# Shaping a nanobody interface against the toxin YoeB

YoeB is a bacterial toxin that halts protein synthesis by cleaving messenger RNA. The site considered here spans several of its strands, the neighbouring loops and part of a helix.

Target sequence: MRDVRFRPTGWEDYLYWQTTNKQLAKKINRLISEIQRDPFTGIGKPEPLKGDLSGYWSRRIDDEHRLVYRADDKQVVIIKARYHY

Starting nanobody: QVQLQESGGGLVQPGGSLRLSCAASGFTSPNFVDSWVRQAPGEGREWVSDISWDGDQIYYADSVKGRFTIARDNVKNTLYLLMDSLKSDDTAVYYCAREDFGRGPPPIRAYWGQGTQVTVSS

A model of the two together, with the target as the first chain:
Amino acid sequence: MRDVRFRPTGWEDYLYWQTTNKQLAKKINRLISEIQRDPFTGIGKPEPLKGDLSGYWSRRIDDEHRLVYRADDKQVVIIKARYHY
Amino acid sequence: QVQLQESGGGLVQPGGSLRLSCAASGFTSPNFVDSWVRQAPGEGREWVSDISWDGDQIYYADSVKGRFTIARDNVKNTLYLLMDSLKSDDTAVYYCAREDFGRGPPPIRAYWGQGTQVTVSS
């Protein structure tokens, strides 16, 4: 099981959802949990980002918002959890 | 215009040391995380270290922990990677990268330098 590490903005976004939209907060928790097990397949239509964001991945939170992260065999780094890249 | 430029790479013997530098210019956001990322021929990228803009959050990959030190000089806008006890497995192109955080769309921009070659060979 990979460790989870948040960038400062990812943590801010995470806390934002905890207080403003519990349904999306619950989905984000599920997405992170699934990324810890299998970073590159699963729910939320995981896709690799391109260009300057190559090496990062995205999963859908909803139509407007994406969970942006990177992962290796040791950790998941949550970069952002609000807005679209 | 924003720019990241690495320097300090070269050829060194096993057990040797190098200091990489990454000069940053043109950035206006005060909130960022800088990383050193390396890529050996035929391999994927490895994030070896990162540091937050204020220096309070520092990470090292297990492969380099205890041997590499990341540091940042905010007066010179320069990121450093001090590499000690170098091994042949450290041979790679080393890139500096910046995650620059916006408040709206797009929520993140990433910037990359062009890389500097480090070769550890006897």

Residues are numbered sequentially along each chain, not by an antibody scheme. All structures and binding changes come from computer prediction rather than laboratory measurement.

In the starting complex, the binder's D50 forms salt bridges with YoeB's R5, R7 and R70, and the binder's E99 also pairs with R7. Framework residues R45, W47 and W112 meet the target between D52 and Y56, while the third binding loop, CDR3, reaches from the target's T9 to its Y85. Each design edits the incumbent, the best sequence so far, and its edits carry forward only if it replaces that incumbent.

## CDR1 and the tip of CDR3

Design 1 combines R103S and P105E in CDR3. R103 only grazes YoeB's Y83, while P105 rests against it. In this model, the pair appears to leave the binder worse at binding the target. Neither new residue holds a contact, and the binder's D62 loses its salt bridge to the target's K74. Lost packing on Y83 may contribute.

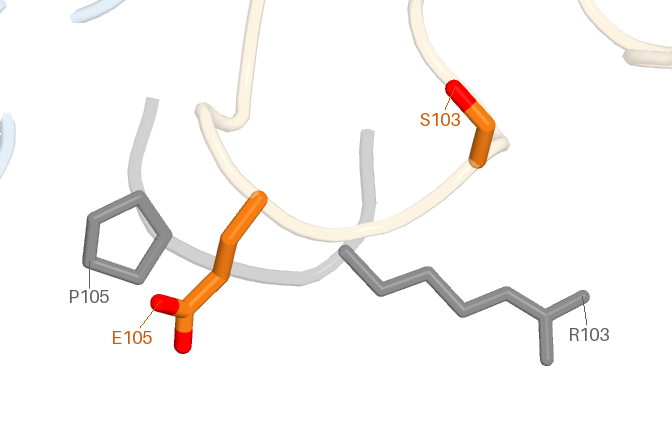
R103S and P105E, with the old binder laid onto the new pose: old side chains are gray, new ones orange, and target residues, when near enough to appear in a close-up, blue. Each close-up shows one of several predicted models, with close polar atoms joined by dashes; the text follows the consensus of the predictions, so the two can differ.

Design 2 pairs V33Y in CDR1 with F101I in CDR3. V33 lies against YoeB's R7, and F101 against its T9 and I79. The predicted result is a setback. The tyrosine adds the target's P8, and the isoleucine adds its R7 and K80, but framework contacts with its S54, Y56 and K74 disappear. Local gains may come at the expense of the wider fit.

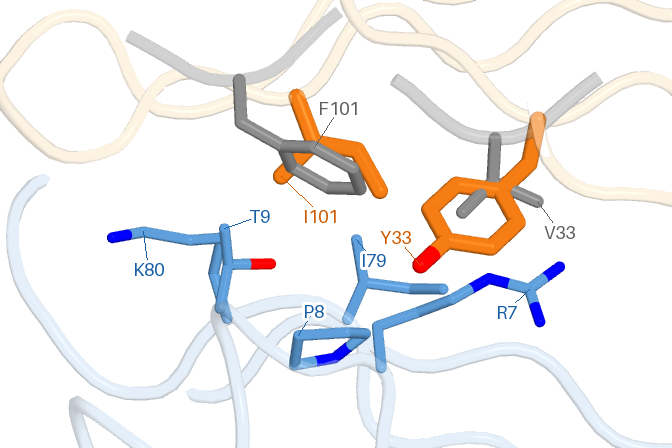
V33Y and F101I beside YoeB's R7, P8, T9, I79 and K80.

Design 3, R103P, replaces the arginine that brushes YoeB's Y83. The sequence containing it is predicted to bind with unchanged tightness, so the incumbent stays. Proline makes no lasting contact, suggesting that the arginine contributes little at this stage.

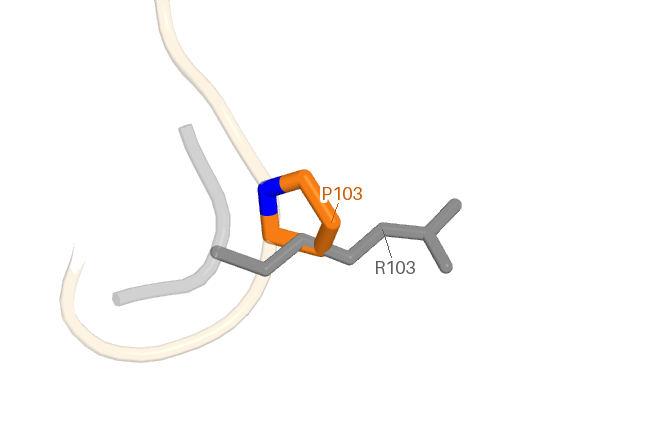
R103P, with no target residue near enough to draw.

Design 4 makes the edit R103L at the same lightly engaged position. The computation gives weaker binding. Leucine only skims YoeB's K80. Since proline is tolerated, losing arginine is an unlikely cause, and the contacts do not explain the difference.

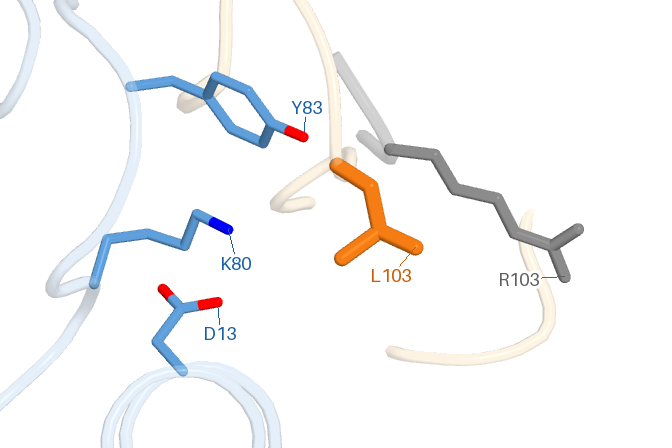
R103L with YoeB's D13, K80 and Y83.

Design 5 introduces V33I and F101R, at the residues covering YoeB's R7, T9 and I79. In this model, the binder appears far worse at binding. No reliable pose emerges, so there are no contacts to interpret. Repulsion between the new arginine and the target's R7 is plausible, but neither edit is tested alone.

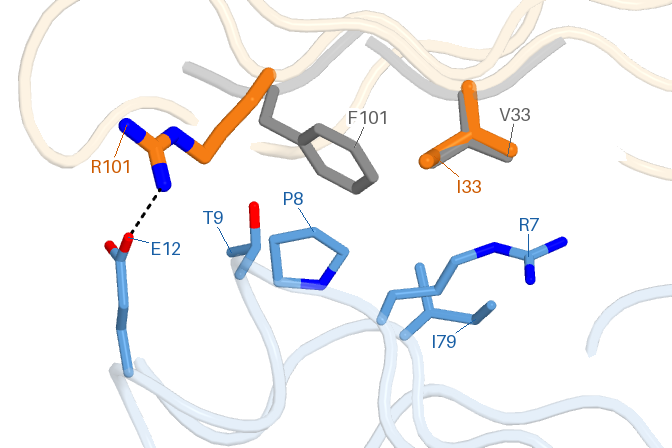
V33I and F101R with YoeB's R7, P8, T9, E12 and I79.

Design 6, P105V, changes only the proline resting on YoeB's Y83. The prediction amounts to a setback. Valine makes glancing contact with the target's K80 and Y83. The binder's G104 gains a backbone hydrogen bond to that lysine, but its D62 loses the salt bridge. Valine probably fits against the tyrosine ring less well than proline does.

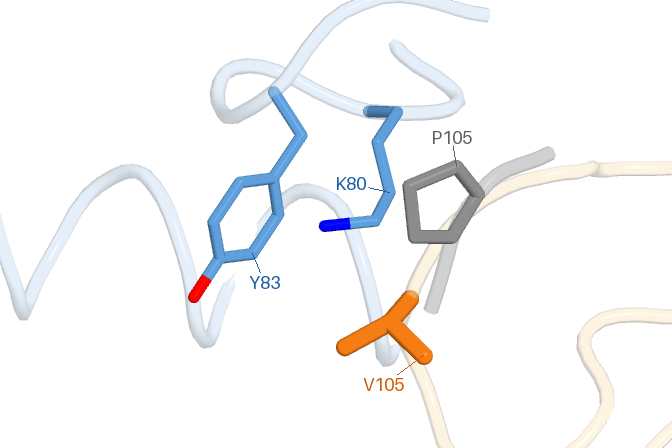
P105V near YoeB's K80 and Y83, with the old binder laid onto the new pose.

Design 7 joins V33F with P106K. V33 contacts YoeB's R7, while P106, in CDR3, scarcely reaches its H84 and Y85. This sequence is predicted to bind more tightly and becomes the incumbent. F33 covers the target's R7 and P8, K106 has no stable partner, and the G104 backbone bonds to the target's K80. Broader aromatic packing may help, but tyrosine makes the same contacts in design 2 without a net gain, so the credit belongs to the pair.

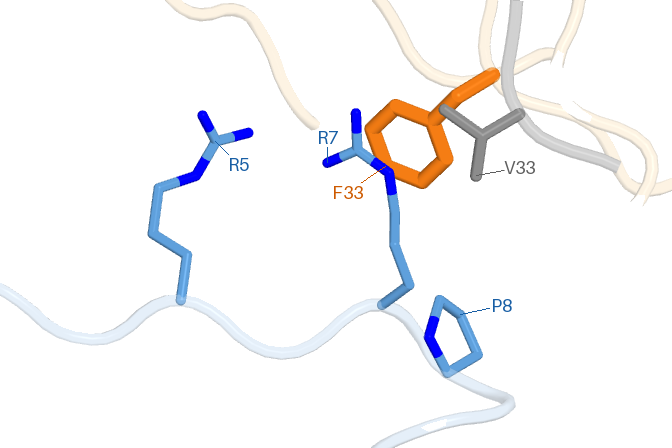
V33F beside YoeB's R5, R7 and P8.

Design 8 adds two aromatic rings to CDR3, G102F and P105Y. G102 lightly touches YoeB's T9 and K80, and P105 still sits on its Y83. Computed binding is weaker. Y105 keeps the Y83 contact, whereas F102 finds no partner and nearby packing rearranges. Replacing both a glycine and a proline may disturb the loop's shape.

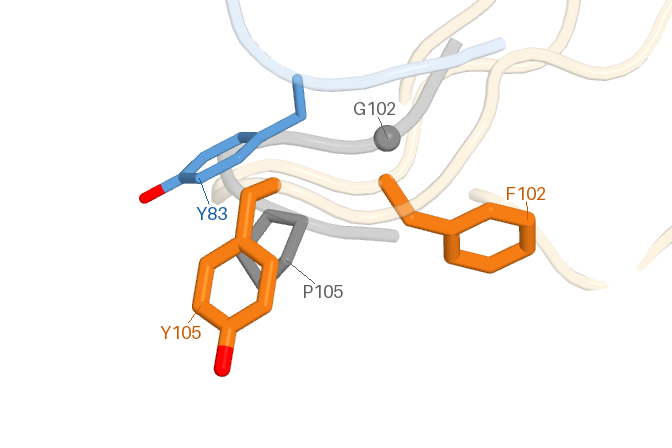
G102F and P105Y with YoeB's Y83.

## CDR2 and the charged contacts of CDR3

Design 9 combines Y59K and R103D. Y59, in CDR2, lies against YoeB's R5 and hydrogen-bonds to its Q75. In this incumbent, R103 forms a salt bridge with the target's E12. The edits appear to leave the modelled binder worse at binding. K59 puts a positive charge beside R5, and D103 loses contact with E12. Both charges seem poorly matched to their surroundings, though their effects cannot be separated.

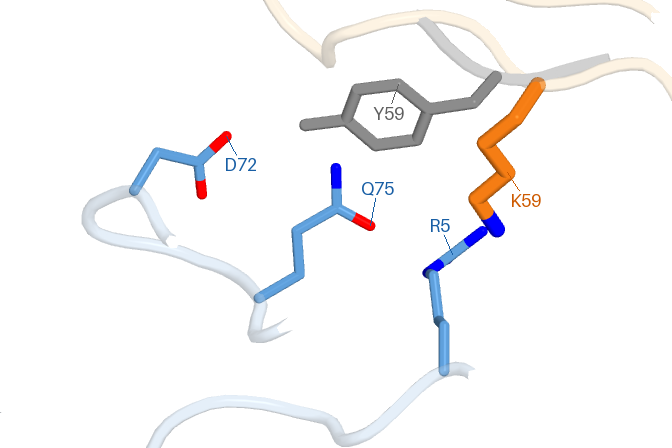
Y59K among YoeB's R5, D72 and Q75.

Design 10 makes the edits P105R and A110V. P105 leans on YoeB's Y83, while A110, late in CDR3, hardly reaches its D52 and L53. The predicted result is an improvement, and both edits enter the incumbent. R105 keeps the Y83 packing and adds a salt bridge to the target's E64, while V110 settles against the target's L53 and Y56. The charge pair, the added nonpolar contact or both could be responsible.

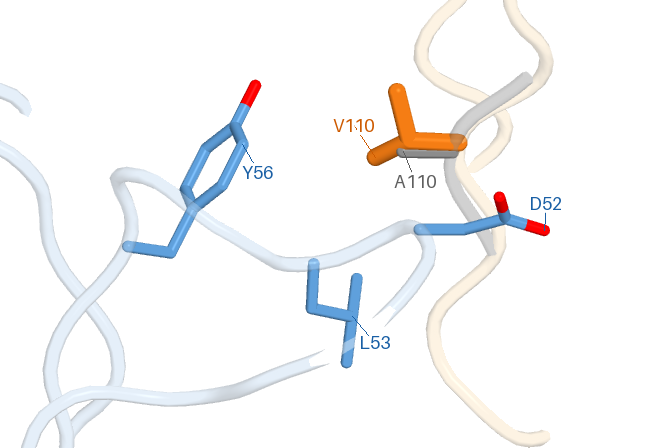
A110V beside YoeB's D52, L53 and Y56.

Design 11, Q57K, alters a CDR2 residue with no persistent target contact. The sequence is expected to bind about as tightly as before, and the edit is not kept. Lysine also finds no partner, which probably explains the indifference.

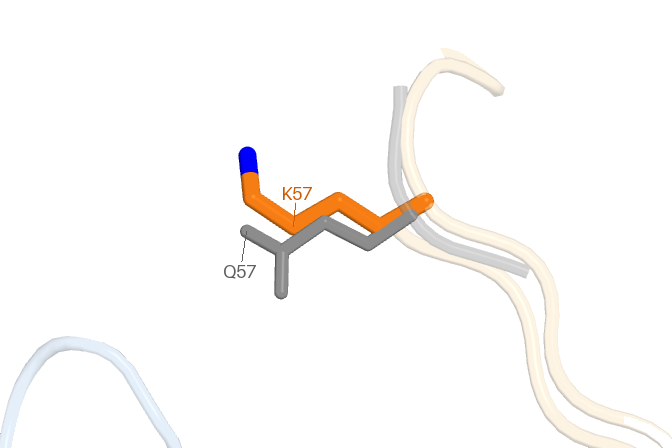
Q57K, with no target residue within drawing range.

Design 12 shortens two CDR3 side chains through E99D and R103A. E99 pairs with YoeB's R7 and R70 and hydrogen-bonds to its Y56, while R103 pairs with its E12. The calculation indicates weaker binding. D99 retains only the R7 bridge, and A103 makes just faint contacts. Aspartate, one carbon shorter, seems to lack the reach of glutamate, although losing the E12 bridge may also matter.

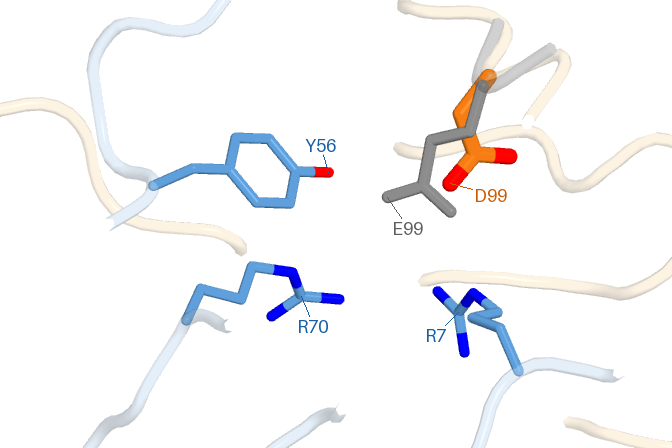
E99D with YoeB's R7, Y56 and R70.

Design 13 couples S35T with R105S. S35, in CDR1, brushes YoeB's R7, and R105 engages its E64 and Y83. In this model, binding appears worse. T35 remains marginal, and S105 keeps the tyrosine contact without the salt bridge. That missing charge pair is a plausible cause, but the binder's W47 also loses contact with the target's Y56.

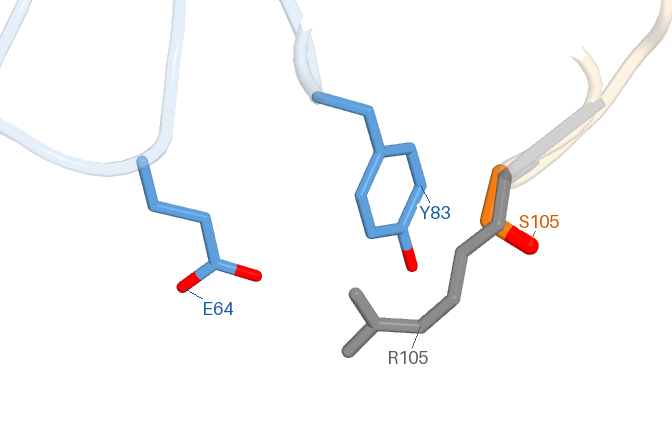
R105S beside YoeB's E64 and Y83.

## Nonpolar contacts over the target's strands

Design 14, I108L, reshapes a CDR3 side chain nestled among YoeB's L53, V68, K80 and Y85. The predicted change is neutral, so isoleucine stays. Leucine contacts the target's L53 and I79, suggesting that this patch accepts either branched hydrocarbon.

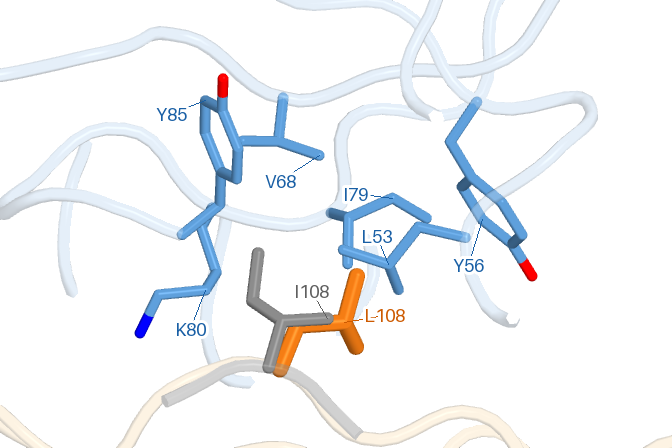
I108L among YoeB's L53, Y56, V68, I79, K80 and Y85.

Design 15 combines Y59F and F101L. Y59 meets YoeB's R5 and Q75, and F101 now spans its R7, T9, Y56 and I79. The sequence binds with essentially unchanged tightness in the prediction, and the incumbent stands. F59 keeps only R5, and L101 only R7 and T9. Neither the tyrosine's hydrogen bond nor a ring at 101 seems essential.

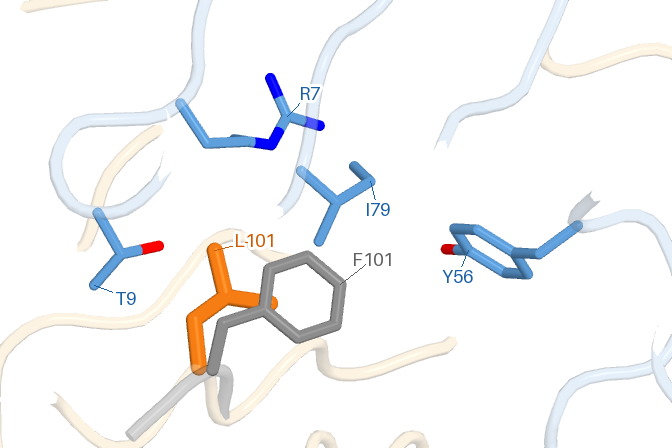
F101L with YoeB's R7, T9, Y56 and I79.

Design 16 pairs F101I with G104P. F101 covers the patch just described, while the G104 backbone hydrogen-bonds to YoeB's K80. Computed binding weakens. I101 keeps most of the packing, but P104 loses the hydrogen bond, and neighbouring R105 loses its bridge to the target's E64. Proline may restrict a backbone shape that glycine allows, though it is not tested alone.

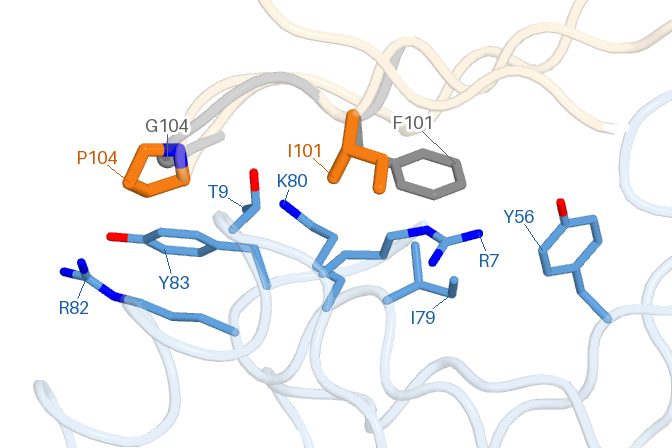
F101I and G104P with target residues including R7, T9, I79, K80 and Y83.

Design 17 makes F101I again, now with F33T, replacing the ring that lies on YoeB's R7 and P8. The modelled binder appears no better or worse, and neither edit is kept. T33 retains R7, while I101 contacts the target's R7, T9, I79 and K80 and forms a backbone hydrogen bond to T9. Gains may offset losses. Tolerance of isoleucine here also points toward the proline as the difficulty in design 16.

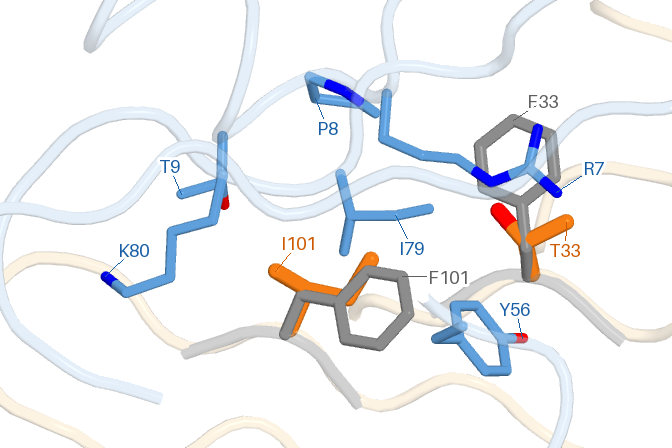
F33T and F101I beside YoeB's R7, P8, T9, Y56, I79 and K80.

## The rim of CDR2 and the flanks of CDR3

Design 18, W53N, replaces a CDR2 tryptophan that has no steady hold on YoeB. The prediction is an improvement, making this the incumbent. Asparagine has no steady contact either. Elsewhere, E99 gains packing on the target's I79 and G102 a backbone hydrogen bond to its T9, while Y59 loses the hydrogen bond to its Q75. The effect seems indirect, and the contacts do not establish a cause.

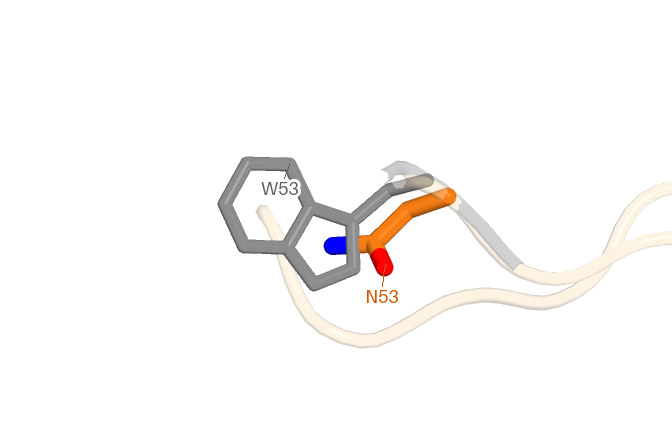
W53N, with no target residue close enough to show.

Design 19 combines E99Q and P107Y. E99 forms a salt bridge with YoeB's R7 and contacts its Y56 and I79, while P107 rests on its Y85. This sequence is predicted to bind far more loosely. The pose shifts, both new residues merely graze the target, and even the binder's D50 loses its bridge to R7. Removing the negative charge may release an anchor, although the bulky tyrosine could also displace the loop.

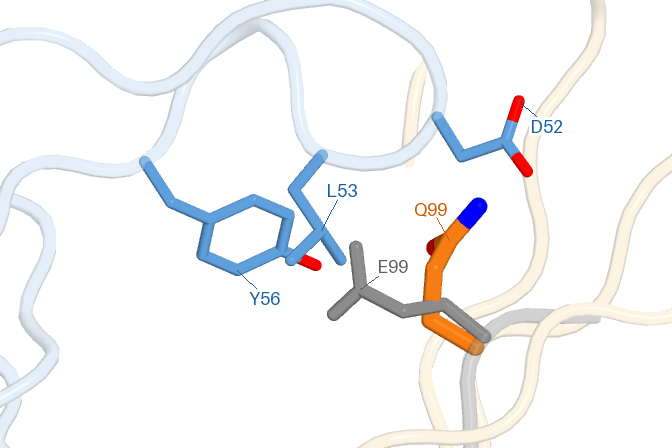
E99Q near YoeB's D52, L53 and Y56, with the old binder laid onto the new pose.

## The interface as a whole

The best sequence is design 18, carrying V33F, W53N, P105R, P106K and A110V. It is predicted to bind far better than the starting nanobody, and its interface is modelled with confidence.

Final nanobody: QVQLQESGGGLVQPGGSLRLSCAASGFTSPNFFDSWVRQAPGEGREWVSDISNDGDQIYYADSVKGRFTIARDNVKNTLYLLMDSLKSDDTAVYYCAREDFGRGRKPIRVYWGQGTQVTVSS

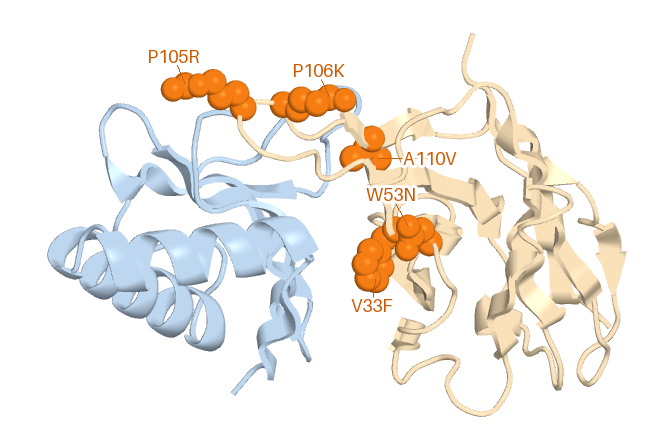
The final complex, with YoeB pale blue, the binder pale orange and the side chains changed from the start as orange spheres.

The predictions favor acidic binder residues, D50 and E99, facing YoeB's cluster of R5, R7 and R70. They also favor nonpolar side chains at binder positions 108 and 110 against the target's L53 and Y56, supported by framework residues R45, W47 and W112. Phenylalanines at 33 and 101 cover the target's R7, although smaller uncharged residues serve in some combinations.

Along CDR3, the favored arrangement keeps glycines at 102 and 104, whose backbones bond to YoeB's T9 and K80, and proline at 107 against its Y85. Arginine at 103 pairs with the target's E12. Arginine at 105 lies on its Y83 and, in some designs, reaches its E64. At binder position 53, asparagine is preferred to tryptophan despite the lack of direct contact.

The predictions disfavor leucine at 103 and valine at 105. On the less certain evidence of paired edits, they also argue against shortening or neutralizing E99, replacing the CDR3 glycines with bulky or rigid residues, and placing positive charge at 59 or 101 beside the target's arginines.